Single-residue changes in an antibody Fv against a Desulfovermiculus universal stress protein

The target is a universal stress protein from Desulfovermiculus.

Target sequence: MESADLSIRGERILVALDGSAPSNQALERAISLAKKCEKCRGKIFLIRVLEMSGQEDEGAEGQNRLVEDMKKNLGQIEQEVKKQGLECESTVYTGPQIAPLIVQEAKDKDIDIIAMGTHGWTGETAIVAMGSVARKVLCTSPCPVLIIPPNISEQKQAECTRS

Starting Fv, numbered sequentially along each chain: VH: EVQLVESGGGLVQPGKSLKLSCEASGFDEDVYQDHWVRQAPGRGLESVAYISVLDIIIKYADAVKGRFTVSRDNAKNLLFLQMNILKSEDTAMYYCARQIDYQLYWGQGTMVTVSS VL: DIQMTQSPSSLPASLGDRVTINCQASQDIGAYLNWYQQKPGKAPKLLIYYASNLADGVPSRFSGSGSGRDSSFTISSLESEDIGSYYCQQSNQDLLTFGPGTKLEIK

Modelled complex:
């Protein structure tokens, strides 16, 4: 790591993961971006949100196990990112609204870029109507948003960028 | 002019091992995902293994989990599939495929026949 | 764990016909869906990516549409070179899933 000066702030990139291929591809793009500064060391922030809506008779212990499994999975990803020479931390949230939690994390961690997929959260509809999580993040983000796929048709891209 | 070339197929007895190779050339991208996909004679396409460019994420089809291992040598642009404990149902044409964004680039395939 | 289905499984058609192949996913995959053509003895060829975009060098008579769980692939005017098998394929998961295929035959 002699080529990195840890006193120089590199890119701080928040990656919203949901287990889908597009979110994993967003992570790979974020790592590539964070590594472009030879004199600085970028940092990757991993966020996963467990959407909690409604109540169940015996759901509390099942939900705790789900959260622990997600933390373990994110911890494994975090270690692989660190092997790439980057700082990394991860957070699992639970809550009724995914997009506000992503946006708040971006504010709290002084994030330069949010990276995410356009769909794959909560079983939402196709890109023609763009998933509500991605749309809300695009509309309320404090920073630029890197969206997978990057090759959205010009019509679909206009719907995303103009709103 | 991107190209993927598979090799290492052949006739092998059940329970034995075989290692497939795939050589990638002409690619400039620094972010991609690689796949092994197979097709039994007269049958459809079945994905076997997945590996991301940084080896962060590796996935296997249930039918091969624990028996097959995907790996790569980035310095030589080689992708590998180590196939252990081969079964007759593993008989197929094996393709490597490189995903760049949403496009997949396919090799020509290498045939694996598992028969006594 | 995404299951893919296709209909029809076999499609005899005449030159010049408009043909349509349907694909369904077991869960919402957004527009993360591709279409492939496979000629006998050859590797699959990408025709459509991200549900509706033509791959490089693919004739404009091919098109795709749909999202969520339902997608379709259309050839506007069938040509003799279009004989082959057609597969939909989801890319919402790391490990891909292909439909069972549709065999297109000129009668």
């Amino acid at each position: 790591m002699e080529s990195a000066d840890l006193s120089i702030r590199g890119e701080r990139i928040l990656v919203a993961l949901d287990g889908s291929a597009p979110s994993n591809q967003a992570l790979e793009r974020a790592i590539s971006l964070a590594k472009k500064c030879e004199k600085c060391r970028g940092k990757i922030f991993l966020i996963r949100v467990l959407e909690m809506s409604g109540q169940e008779d015996e759901g509390a212990e099942g939900q705790n196990r789900l959260v622990e499994d997600m933390k373990k999975n994110l911890g494994q990803i975090e270690q692989e990112v660190k092997k790439q020479g980057l700082e990394c931390e991860s957070t699992v949230y639970t809550g009724p609204q995914i997009a506000p939690l992503i946006v708040q994390e971006a504010k709290d961690k002084d994030i330069d870029i949010i990276a995410m997929g356009t769909h794959g959260w909560t079983g939402e509809t196709a890109i023609v109507a763009m998933g509500s999580v991605a749309r809300k993040v695009l509309c309320t983000s404090p920073c630029p948003v890197l969206i997978i796929p990057p090759n959205i048709s010009e019509q679909k891209q206009a719907e995303c960028t103009r709103s | 002019e991107v190209q993927l070339v598979e090799s290492g197929g052949g006739l092998v007895q059940p329970g034995k091992s075989l290692k497939l190779s795939c050589e990638a050339s002409g690619f400039d991208e620094d972010v991609y995902q690689d796949h092994w996909v197979r097709q039994a004679p007269g049958r459809g396409l079945e994905s076997v293994a997945y590996i991301s460019v940084l080896d962060i994420i590796i996935k296997y089809a249930d039918a091969v989990k624990g028996r097959f291992t995907v790996s790569r040598d980035n310095a030589k642009n080689l992708l590998f599939l180590q196939m252990n404990i081969l079964k007759s149902e593993d008989t197929a044409m094996y393709y490597c495929a490189r995903q760049i964004d949403y496009q997949l680039y396919w090799g020509q395939g290498t045939m694996v026949t598992v028969s006594s | 764990d995404i299951q893919m289905t296709q209909s029809p499984s076999s499609l005899p058609a005449s030159l010049g016909d408009r043909v349509t192949i349907n694909c369904q996913a077991s869960q919402d995959i957004g527009a993360y869906l591709n279409w492939y053509q496979q000629k006998p003895g050859k590797a699959p060829k990408l025709l459509i990516y991200y549900a509706s975009n033509l791959a490089d060098g693919v004739p404009s008579r091919f098109s795709g549409s749909g999202s969520g769980r339902d997608s379709s692939f259309t050839i506007s005017s069938l040509e003799s070179e279009d004989i082959g098998s057609y597969y939909c394929q989801q890319s919402n998961q790391d490990l891909l899933t292909f439909g069972p295929g549709t065999k297109l035959e000129i009668k």

All structures and binding outcomes described here are computed, not measured.

The first mutant carries light S52D, at a CDR-L2 serine that only grazes target Lys156. Our model estimates that binding is essentially unchanged. The aspartate makes no lasting contact, suggesting that the lysine is not placed to form a salt bridge. The starting design remains the incumbent, the best so far and the parent of the next mutant.

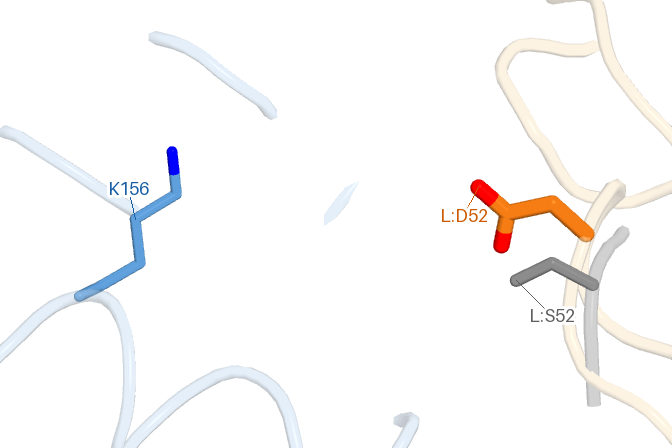
Light S52D near target Lys156, with the old side chain in gray, the new one in orange and target residues in blue. These views use one predicted model apiece and draw its polar contacts as dashes; the text counts only contacts that most of the models share.

Light Y32F removes the hydroxyl from a CDR-L1 tyrosine that lies against target Pro22, His119 and Pro149 and hydrogen-bonds to the Thr118 side chain and the backbones of Thr118 and Ile148. The predicted verdict is a loss. The mutant cannot be placed reliably on the target. Since phenylalanine retains the ring, the hydroxyl probably helps anchor this residue. Tyrosine stays.

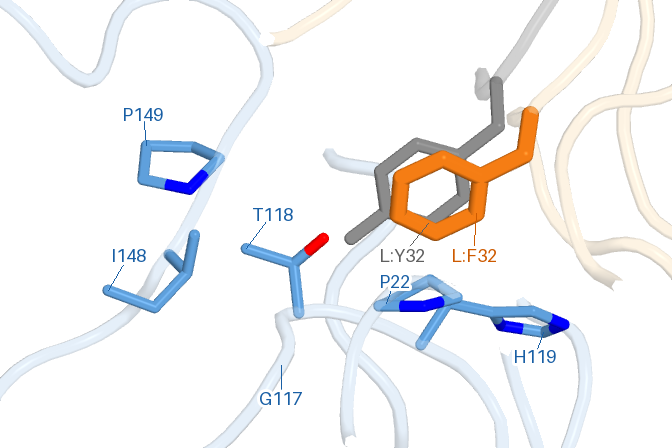
Light Y32F among target Pro22, Thr118, His119, Ile148 and Pro149.

The next change is heavy V53S in CDR-H2, where valine makes marginal contact with target Glu28. The computed outcome for binding is an improvement. Serine hydrogen-bonds to that glutamate, and a small donor likely suits the carboxylate better than a branched hydrocarbon does. This mutant becomes the incumbent.

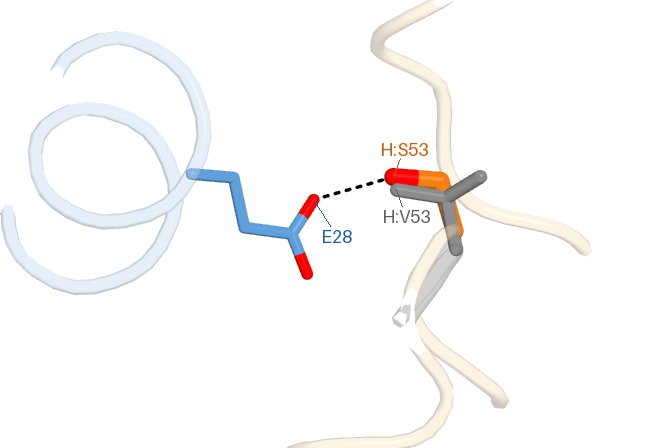
Heavy V53S beside target Glu28.

Light Q93I replaces a CDR-L3 glutamine that brushes target Gly19 and Ala21. It leaves the Fv a far weaker predicted binder and is dropped. Isoleucine only skims target Ala21 and Trp121. Elsewhere, heavy Asp30 gains a salt bridge to target Lys36 and heavy Leu54 meets target Glu28, but light Tyr50 loses its packing against target Pro149 and Ile152. A hydrophobic, β-branched residue may alter the loop and, through it, the seating of the Fv.

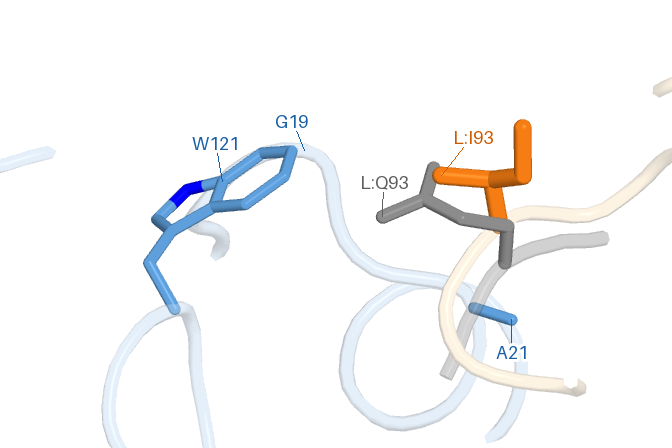
Light Q93I with target Gly19, Ala21 and Trp121.

Light D94M alters a CDR-L3 aspartate that rests on target Ala21 and hydrogen-bonds to target Asn24. Our model estimates that binding is greatly diminished. No dependable bound arrangement emerges, perhaps because a long, nonpolar side chain cannot stand in for the compact carboxylate. The incumbent stands.

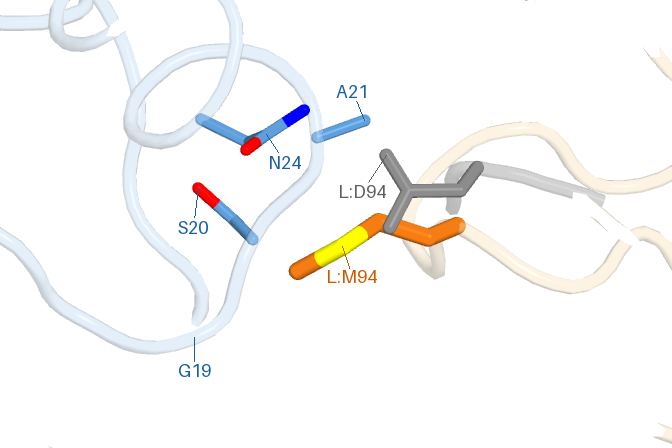
Light D94M near target Gly19, Ser20, Ala21 and Asn24.

Light D28L changes a CDR-L1 aspartate that has no persistent target contact. The predicted verdict is a large loss, and the change is discarded. Leucine finds no steady partner either, but the Fv shifts. Light Tyr32 loses its hydrogen bond to the target Thr118 backbone and light Asp94 its packing against target Ala21, while heavy Ile56 meets target Ile31. The aspartate may support the binding geometry indirectly, through its charge or the shape of the loop.

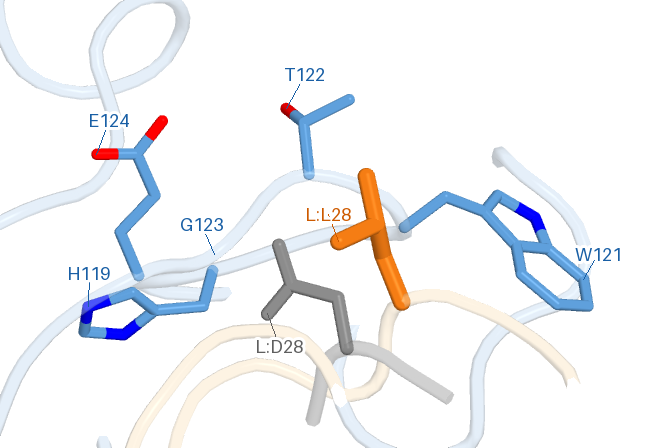
Light D28L with target His119, Trp121, Thr122, Gly123 and Glu124.

Another change, light L96W, falls on a CDR-L3 leucine that does not steadily touch the target. The computed outcome for binding is an improvement. Tryptophan also lacks a stable target contact, and light Tyr50 loses its packing against target Pro149, so the contacts do not explain the gain. The larger ring might brace neighboring loops within the Fv. The new incumbent carries both heavy V53S and light L96W.

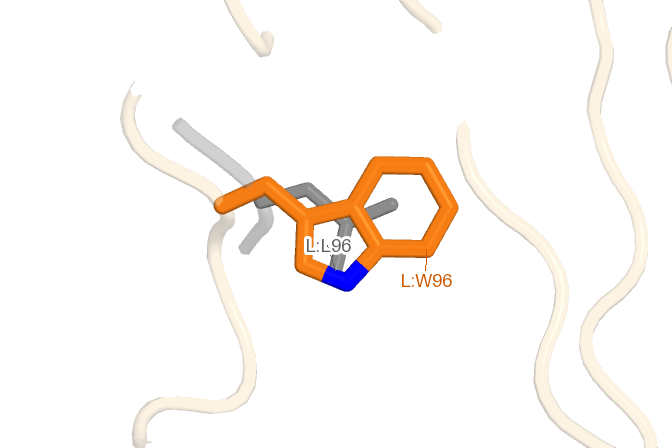
Light L96W, with no target residue near enough to be drawn.

Light Y50V shrinks a CDR-L2 tyrosine that now lies against target Thr122 and Ile152. It leaves the Fv an about equally good binder in the prediction. Valine settles against target Gly120 and Trp121, while light Tyr32 gains packing with target Gly120 and a hydrogen bond to its backbone. The new contacts plausibly offset those lost, and the incumbent is retained.

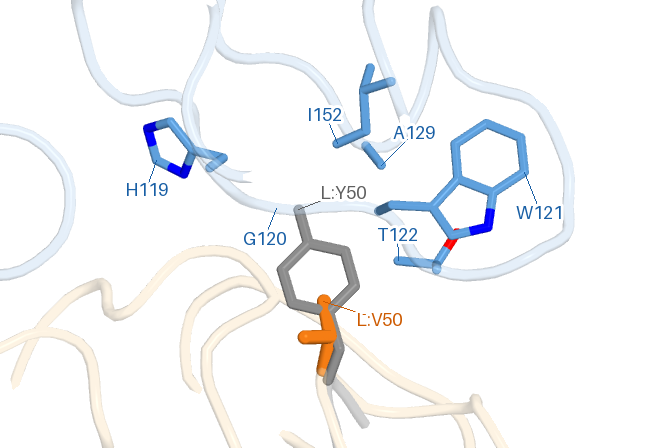
Light Y50V among target Gly120, Trp121, Thr122 and Ile152.

Light N92L replaces a CDR-L3 asparagine that hydrogen-bonds to target His119 and shares a backbone-to-backbone hydrogen bond with target Ala21. Our model estimates that binding hardly changes. Leucine keeps the backbone bond and packs against target Pro22, His119 and Trp121. Light Tyr32 now bonds to the side chain of target Thr118 instead of its backbone, and no longer packs against it. Nonpolar contact appears to compensate for the lost polar one. The change is not kept.

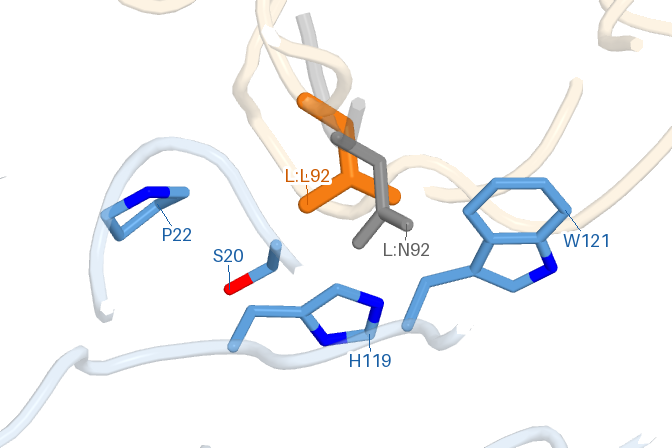
Light N92L with target Ser20, Pro22, His119 and Trp121.

Light Q93S shortens the glutamine that, in the incumbent, lightly touches target Gly19, Ser20 and Ala21. The predicted verdict is neutral. Serine just reaches target Ala21, and heavy Ser53 loses its backbone hydrogen bond to target Glu28. Taken with the isoleucine mutant, this suggests that polarity or the absence of β-branching matters more here than length. Glutamine stays.

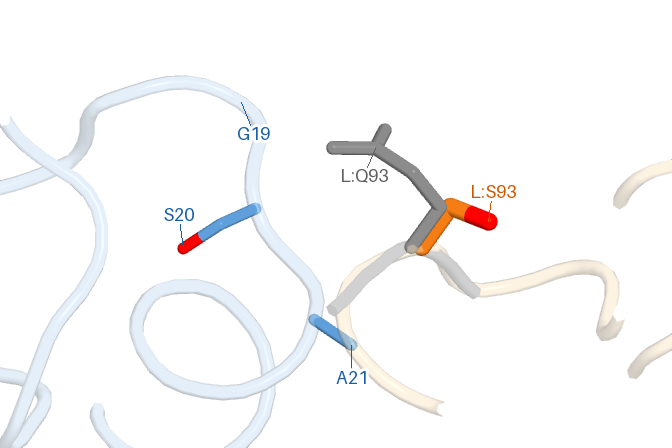
Light Q93S beside target Gly19, Ser20 and Ala21.

The change light N92M returns to the asparagine bonded to target Ala21 and His119. The computed outcome is no appreciable change in binding, so the incumbent stands. Methionine preserves the backbone bond and lies against target Pro22, His119, Gly120 and Trp121. As with leucine, hydrophobic packing seems an even trade for the side-chain hydrogen bond.

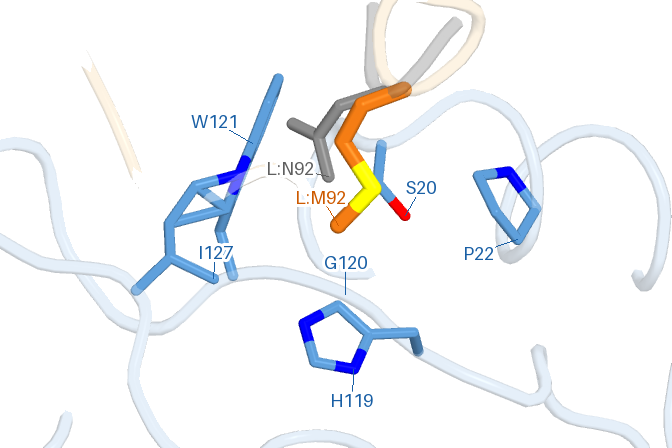
Light N92M among target Pro22, His119, Gly120 and Trp121.

Light D94I puts isoleucine in place of the aspartate that hydrogen-bonds to target Asn24. It leaves the Fv a much weaker predicted binder and is rejected. The complex cannot be modelled with confidence. Like methionine, isoleucine offers neither charge nor a side-chain acceptor, which may account for the loss.

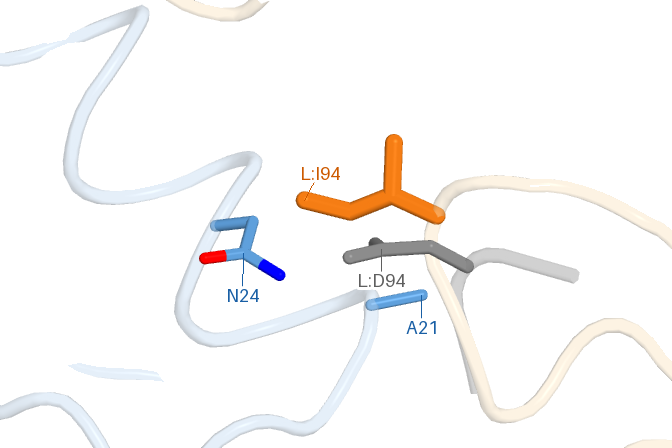
Light D94I near target Ala21 and Asn24.

Heavy Q33Y enlarges a CDR-H1 glutamine that now rests against target Gln25. Our model estimates that binding stays about the same. Tyrosine contacts both Gln25 and Glu28 of the target, but heavy Ser53 loses a hydrogen bond to that glutamate, possibly cancelling the benefit. The change is not carried forward.

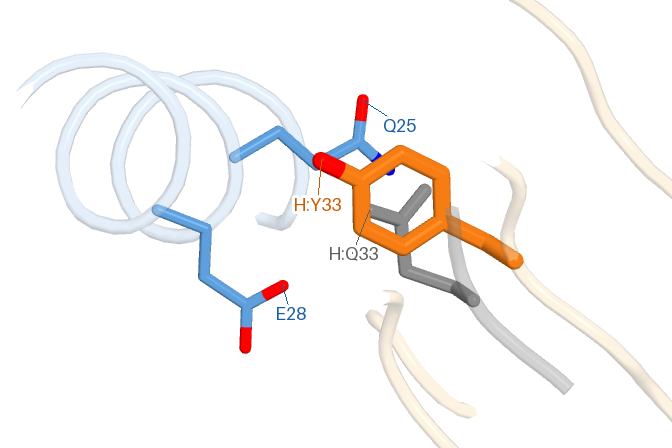
Heavy Q33Y beside target Gln25 and Glu28.

Light D94N converts the aspartate bonded to target Asn24 into its neutral amide. The predicted verdict is a large loss, and aspartate stays. The model finds no trustworthy placement for this mutant. Asparagine is similar in size and can hydrogen-bond, yet fares like methionine and isoleucine. The position therefore seems to need the carboxylate itself, for its charge or its paired acceptor oxygens.

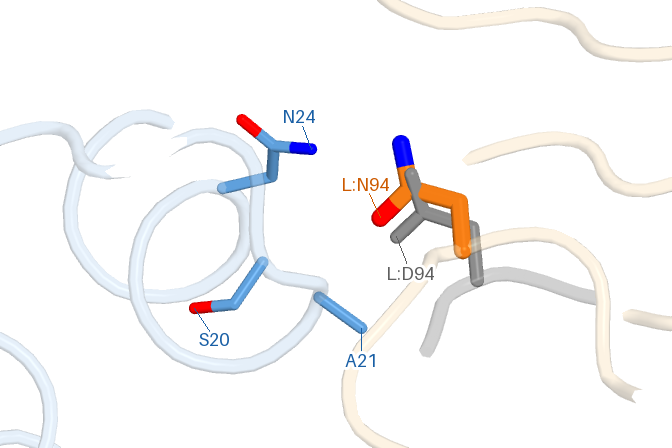
Light D94N with target Ser20, Ala21 and Asn24.

The change heavy Q33S trims the glutamine lying against target Gln25. The computed outcome for binding is essentially no change. Serine scarcely reaches target Gln25, while heavy Ile56 gains packing against target Ile31 and Gln84. With both tyrosine and serine tolerated, side-chain size appears to matter little here. The incumbent is retained.

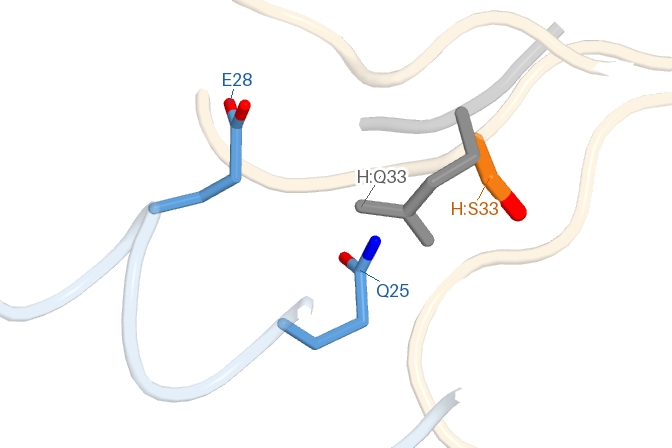
Heavy Q33S beside target Gln25 and Glu28.

The best design overall combines heavy V53S and light L96W. It is predicted to bind far better than the starting Fv, with moderate confidence in the modelled interface.

Final Fv: VH: EVQLVESGGGLVQPGKSLKLSCEASGFDEDVYQDHWVRQAPGRGLESVAYISSLDIIIKYADAVKGRFTVSRDNAKNLLFLQMNILKSEDTAMYYCARQIDYQLYWGQGTMVTVSS VL: DIQMTQSPSSLPASLGDRVTINCQASQDIGAYLNWYQQKPGKAPKLLIYYASNLADGVPSRFSGSGSGRDSSFTISSLESEDIGSYYCQQSNQDLWTFGPGTKLEIK

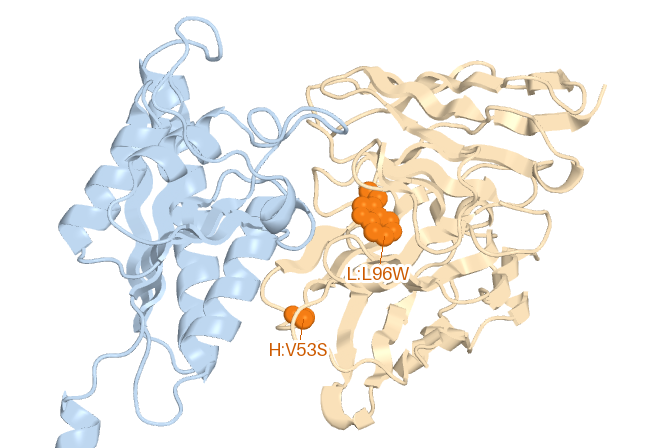
The final complex, with the target in pale blue, the Fv in pale orange and the side chains that differ from the start as orange spheres.

The predictions favor a binder that meets the target's helical face with well-placed polar groups. Heavy Ser52 and Ser53 hydrogen-bond to target Glu28, with serine preferred over valine at heavy position 53. Light Asp94 bonds to target Asn24 and appears to need its carboxylate. Heavy Asp30 bonds to target Ser32, heavy Asp101 pairs with target Arg29, and heavy Leu54 covers target Ile31 and Gln84, although these positions are untested.

Against the target's loops, the predictions favor a tyrosine at light position 32, with both ring and hydroxyl, and a backbone hydrogen bond from light position 92 to target Ala21, which asparagine, leucine or methionine can supply. Away from direct contact, they prefer tryptophan to leucine at light position 96. Heavy position 33 and light positions 50 and 52 tolerate the changes tried, without gain. The changes to avoid are removing the light Tyr32 hydroxyl, neutralizing light Asp94, and placing leucine at light position 28 or isoleucine at light position 93, even though those two sites have little or no contact with the target.